# Reading a nanobody interface, one side chain at a time

A glutamate projects from a strand of the target, surrounded by the binder's serines. The target is the gliding motility-associated C-terminal domain-containing protein of Owenweeksia hongkongensis, possibly one domain of it, and the binder is a nanobody. All structures and binding effects here are computed rather than measured, and may be mistaken.

Target: MTRILSFLFLVTALVSCIEAKDSTVAPYGIFIPNAFSPNGDGVNDILKPVFPPSTPPLQSYNFEIYDGDLIQVFNTTDTSKAWDGKSSNGKTLPEATYYFNLNGEYVTGEKYEVSGGIALMRP

Starting nanobody: EVQLVESGGGLVQPGGSLRLSCAASGRTSGILQMAWFRQAPGQEREFVAGISVLSGSTLYADSVRGRFTNSRDNSKNTLYLQMNSLRAEDTAVYYCAATRSAVYEGITEESDYDYWGQGTLVTVSS

The two are predicted to dock like this:
């Protein structure tokens, strides 16, 4: 396995134990998968951020997906919605690397923002 | 490979302004955070300003907040630092830095950045 991070603060902590960087790690351990395969087989068909139980409740939540030209193709403010590999208007998106931005605010007033890459696979 | 080239440094009087540019080239897809750092003689390199490529959110060191403005032109892959109300203590070599993943909060450490420019010298002197 190679480095985690792709773009993580954990570059030094994760440098000692770097994995393929299949995910981006954020404060409080927010986890965003860096690959999925929305082919309808019931496995890895959707992608959404995972907030561990230790995180404070959210005041706001914005999950956005961008293509390689940094054009937004999907967004949601609803924590129950996941990305299924389609654009916001329902168009099936091609296999490629996409980029996410996750941002918002906890009820404590603390803000969070994290970005990273996502591989959309269509085997 | 990503290459970063800074320009716009020079000699300026206290109270003056300069605008630094950092042109990014090469395999720039996937760069998600860019920043300016600076290093004064005899000092460690310190964070000045950062910007999220996707959201445009900016973060500033306290010493420059209100005087410096960080911005980016996505169509040209160019990062700018507008420096106003310059002071003698702003004298430093300014470096552009970039990385492919970003946890925006706290991405102020030199070790958080993978790619670095060669630097451009800013001298503030009367």

Numbering is sequential along each chain, not an antibody scheme. The glutamate is target E113, hydrogen-bonded to binder S52, S55 and S57 in CDR2. Each round makes substitutions in the baseline, the best binder so far.

## CDR1, CDR2 and the flanks of CDR3

Round 1. Are L32F and S57G likely to strengthen binding?

Result: No, they probably weaken it greatly. Binder L32 in CDR1 rests against target Y99, S115 and G116. A ring may crowd that spot, and glycine loses the hydroxyl S57 offers target E113, but the variant cannot be placed reliably.

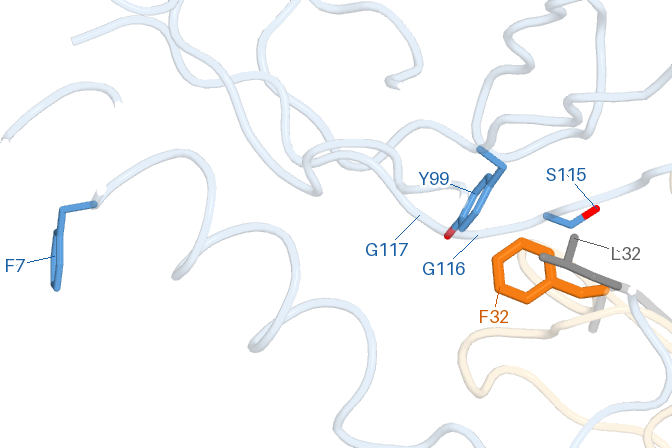
L32F beside target Y99, S115 and G116, with the old side chain gray, the new orange and target residues blue. Throughout, dashed lines are the polar contacts of just the one model drawn; the text follows the consensus of the predictions, so the two can differ.

Round 2. Which way does predicted affinity move with S101D, A102S and T108P?

Result: Downward. Of these CDR3 residues, only A102 even grazes the target, at S115. The variant's placement is uncertain, leaving the loss unexplained.

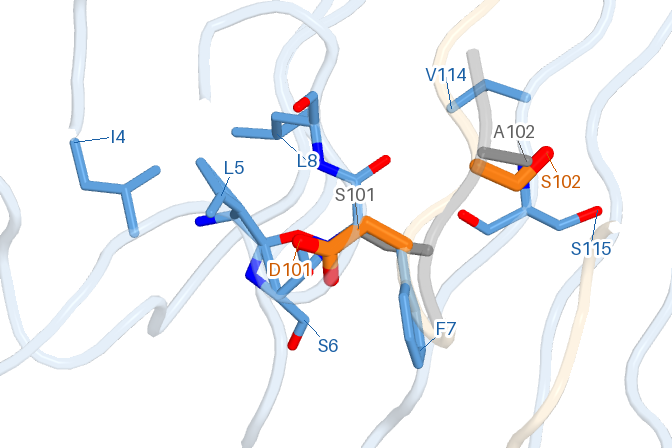
A102S and S101D overlaid on the baseline pose, near target V114 and S115.

Round 3. What affinity change is expected from L54R, S57N and S111K?

Result: A large decrease. Binder L54 nestles among target Y66, L70, Y99 and N101, a largely hydrophobic patch that may suit arginine poorly. S57's hydrogen bond is also at risk, while S111 has no stable contact. No dependable pose emerges.

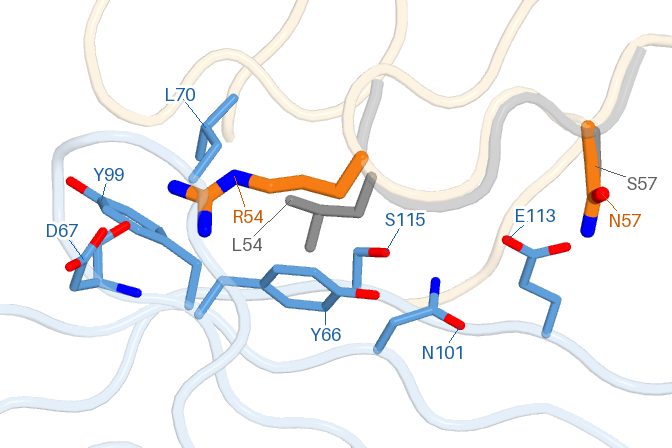
L54R and S57N overlaid on the baseline pose, near target Y66, Y99 and E113.

## CDR3 along the target strand

Round 4. Are S101N and D112E likely to strengthen binding?

Result: No, they are probably neutral. The binder shifts, but neither position engages the target steadily before or after.

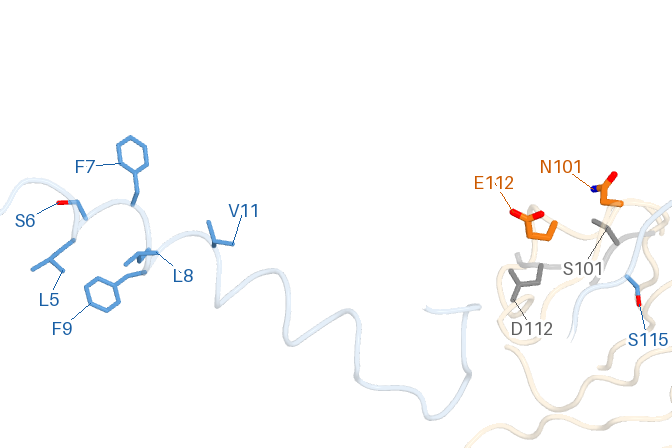
S101N and D112E with target L5, F7 and S115.

Round 5. Where does predicted affinity go with S101E and Y104F?

Result: It stays about level. In a shifted pose, binder E101 meets target G116, and F104 lies against target E113 with a backbone hydrogen bond, where tyrosine only brushed it. Added contacts need not bring improvement.

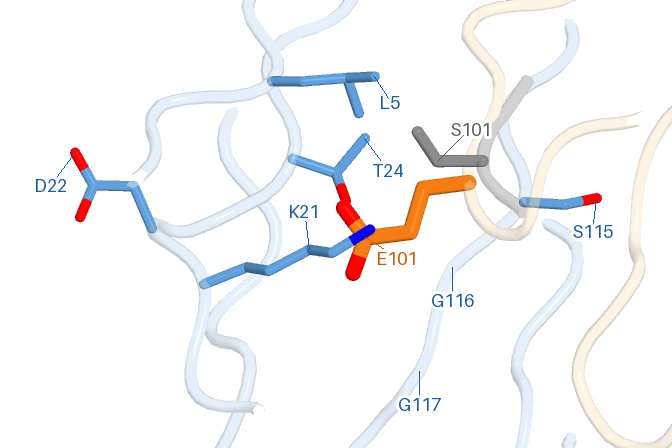
S101E near target S115, G116 and G117.

Round 6. What affinity change is expected from Y104W and E105L?

Result: An increase, and both are carried forward. The binder repositions, and W104 settles against target A26, P27 and V114, a nonpolar surface that plausibly suits its broad ring. Binder position 105 trades a hydrogen bond to target Y112's backbone for packing and backbone pairing with E113.

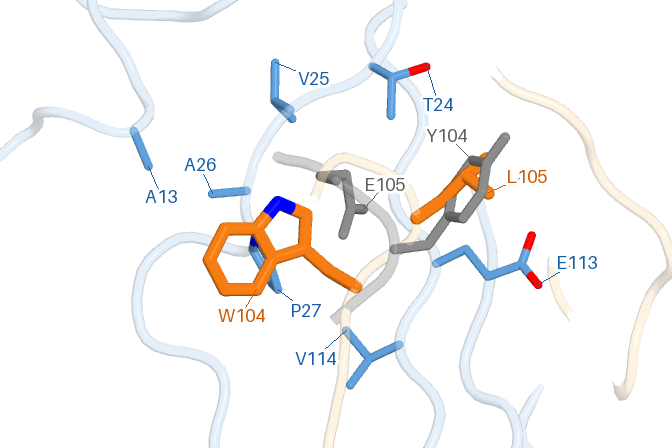
Y104W and E105L near target A26, P27 and E113, with the old binder overlaid.

Round 7. Are S52F, R100T and A102R likely to strengthen binding?

Result: Yes, likely, and they join the baseline. Binder F52 exchanges serine's hydrogen bond for packing along target E113, V114 and S115. Where alanine hardly reached the target, R102 lies against I32, F100, V114 and G116 and hydrogen-bonds to I32's backbone. Both larger side chains may fill unused space; T100 stays unengaged. As the pose adjusts, binder V103 meets target S115, and binder L105 meets target K111.

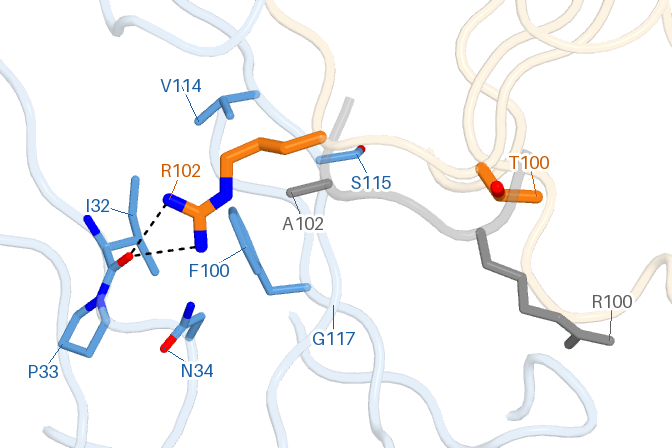
A102R and R100T with target I32, F100 and V114.

## The interface core and its rim

Round 8. Which way does predicted affinity move with G106T, T108S and D112Y?

Result: Downward. None contacts the target steadily, so the cause is unclear. Elsewhere, binder R102 gains a hydrogen bond to target P33's backbone, while binder V103 leaves target S115.

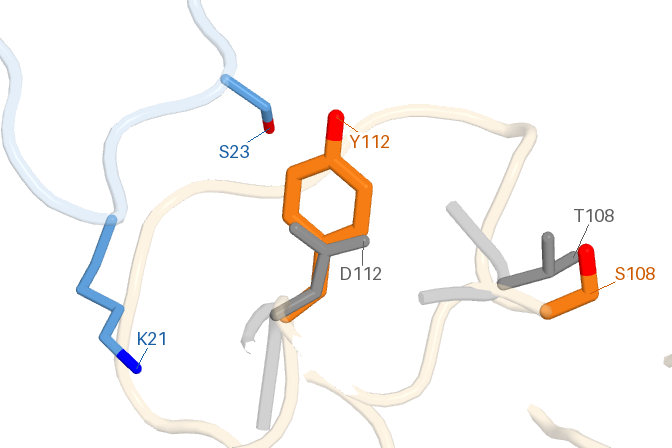
D112Y and T108S with target K21 and S23.

Round 9. What affinity change is expected from L32N, L105K and I107V?

Result: A large decrease, with no reliable pose. Asparagine puts a polar group where leucine met target Y99, and lysine at 105 may repel target K111. Binder I107 only skimmed target S23.

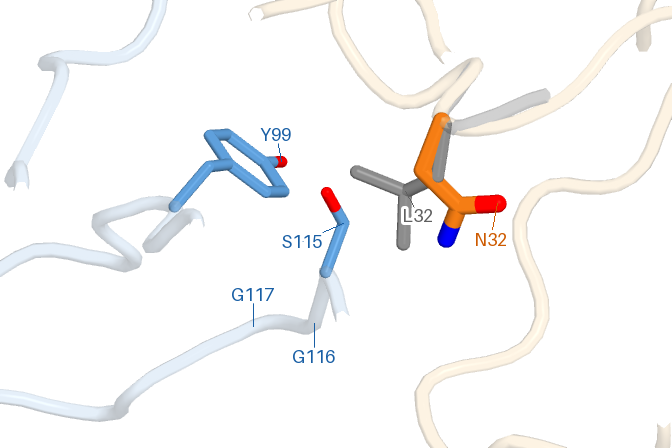
L32N overlaid on the baseline pose, beside target Y99, S115 and G116.

Round 10. Are F52K and W104I likely to strengthen binding?

Result: No, they probably weaken it sharply. Binder K52 retains only target E113, and I104 gives up tryptophan's nonpolar patch for a backbone hydrogen bond with target S115. The binder moves and R102 loses much of its packing, suggesting that the rings help seat their neighbors.

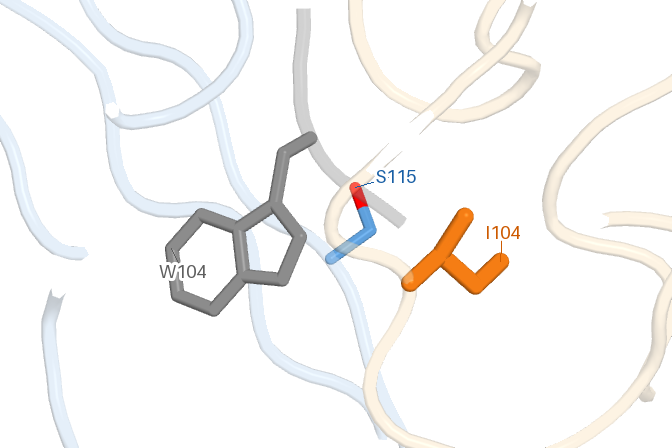
W104I beside target S115, with the old binder overlaid.

Round 11. Where does predicted affinity go with I107N and D112Y?

Result: Upward, and both are kept. Neither new residue has a steady partner, and binder F52 loses target V114, so the contacts do not explain the gain.

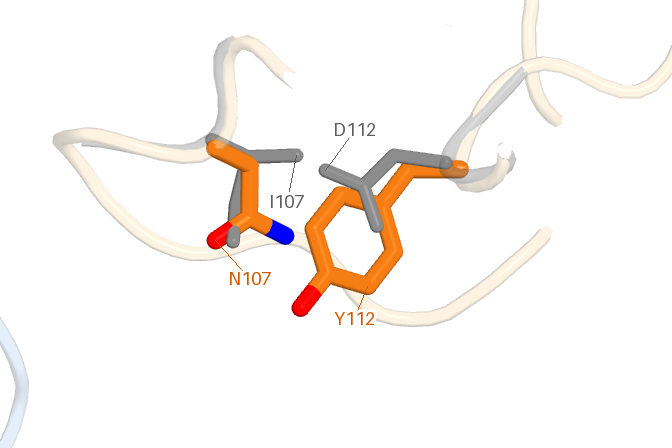
I107N and D112Y with the old binder overlaid and no target residue near enough to draw.

Round 12. What affinity change is expected from G106T and T108S?

Result: A decrease, although neither position engages the target. Binder F52 and W104 gain packing, while binder V103 and L105 lose target S115 and K111, respectively. An altered loop shape may be responsible, here and in round 8.

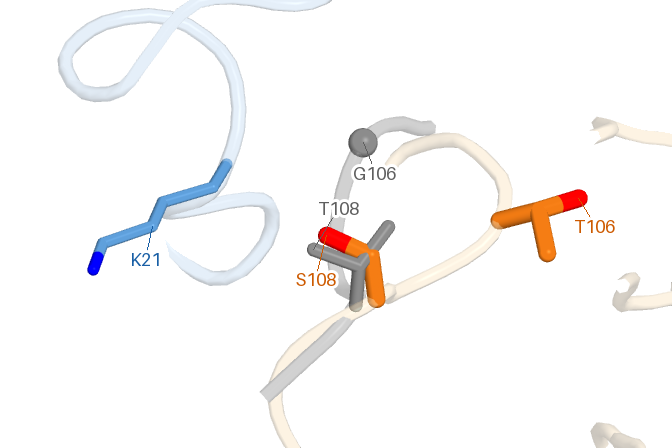
G106T and T108S near target K21, with the old binder overlaid.

Round 13. Are S101D, R102E and G106S likely to strengthen binding?

Result: No, they probably weaken it. In a shifted pose, binder D101 forms a salt bridge with target K21, and S106 stays unengaged. E102 keeps only target V114 and cannot donate arginine's hydrogen bond, though its share of the loss is uncertain.

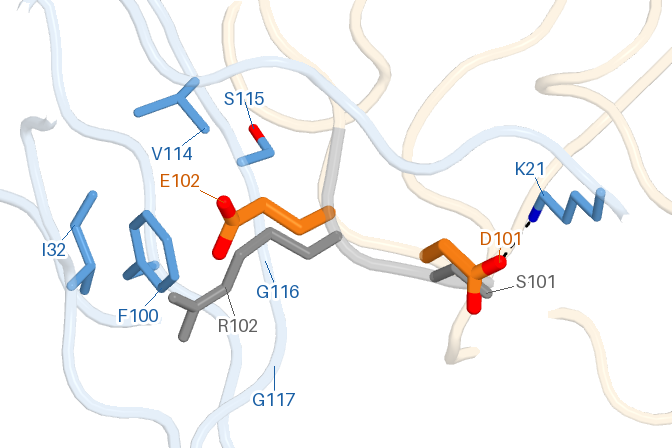
R102E and S101D with target K21, I32 and V114.

## CDR1 and its neighboring loops

Round 14. Which way does predicted affinity move with L32M, S55E and S57R?

Result: Steeply downward. The serines bonding to target E113 disappear, and binder E55 may repel that glutamate. Methionine could also fit against target Y99 less well than leucine, but no trustworthy pose settles this.

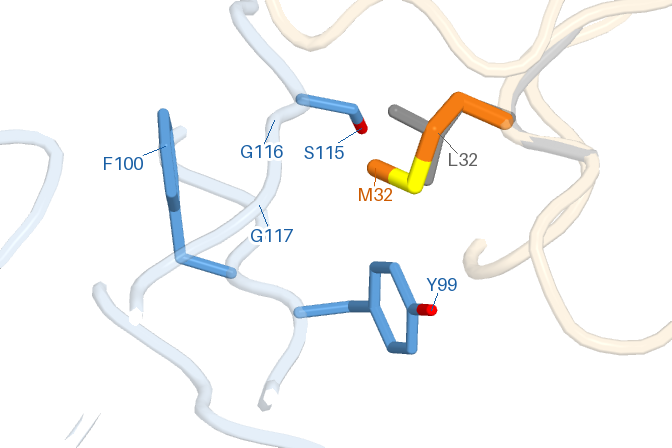
L32M overlaid on the baseline pose, near target Y99, S115 and G116.

Round 15. What affinity change is expected from G30V, R102E and G106T?

Result: None to speak of. Binder V30 and T106 only graze the target. E102 keeps target V114 and G116 but loses I32 and F100, while binder W104 spreads onto target I30 and I32, perhaps compensating. Arginine at 102 therefore seems replaceable in some settings.

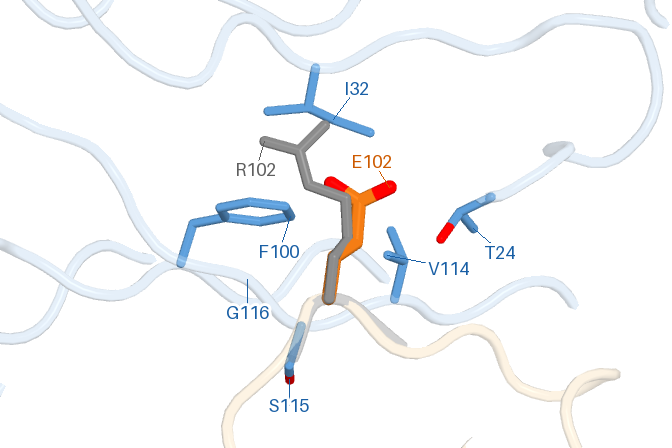
R102E near target I32, V114 and G116, with the old binder overlaid.

Round 16. Are S29M, Q33K and G106T likely to strengthen binding?

Result: Yes, likely, and they enter the baseline. The longer binder M29 rests on target G68, which serine scarcely reached; K33 has no steady partner, and T106 brushes target S23. Binder R102 adds a hydrogen bond to target P33's backbone, and F52 and W104 gain packing as V103 loses some. No single substitution can take the credit.

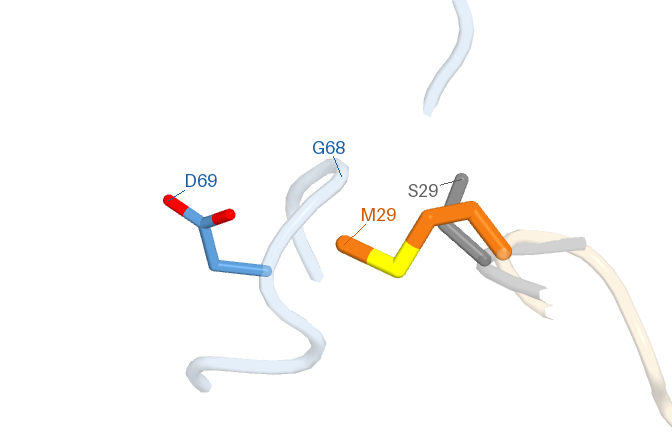
S29M beside target G68 and D69.

Round 17. Where does predicted affinity go with F52G and W104I?

Result: Far downward. Binder G52 loses hold of the target strand, and I104 meets only target V25 in place of tryptophan's broad patch. The pose shifts, and R102 and L105 shed contacts, again suggesting that the rings anchor the interface.

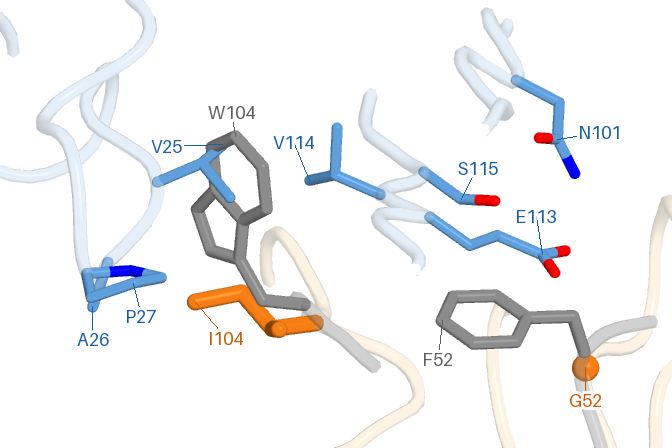
W104I and F52G with target V25, P27, E113 and V114.

## What the target asks of a binder

The best design comes from round 16 and retains the substitutions of rounds 6, 7 and 11. It is predicted to bind far better than the start, with a confidently modelled interface.

Final nanobody: EVQLVESGGGLVQPGGSLRLSCAASGRTMGILKMAWFRQAPGQEREFVAGIFVLSGSTLYADSVRGRFTNSRDNSKNTLYLQMNSLRAEDTAVYYCAATTSRVWLTNTEESYYDYWGQGTLVTVSS

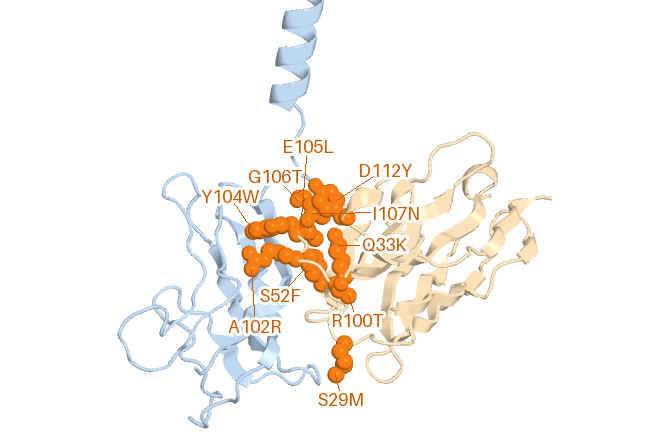
The final complex, target pale blue and binder pale orange, with side chains changed from the start as orange spheres.

The predictions favor aromatic bulk at binder positions 52 and 104: phenylalanine along target E113 to S115, and tryptophan against target A26, P27, I30, I32 and V114. They favor leucines at binder 32 and 54 beside target Y99, and small hydrogen-bonding side chains at 55 and 57 for target E113.

Binder V103 and L105 pair with the target strand through their backbones, and R102 reaches the backbone of target I32 and P33, though it appears less essential. At the rim, binder M29 meets target G68, and binder Y112 meets target T24.

The predictions disfavor removing both rings, replacing L32 or S57, adding charge at binder 54, 55 or 105, and changing T108 despite its lack of contact. Because the substitutions came in groups, each single-position preference remains an inference.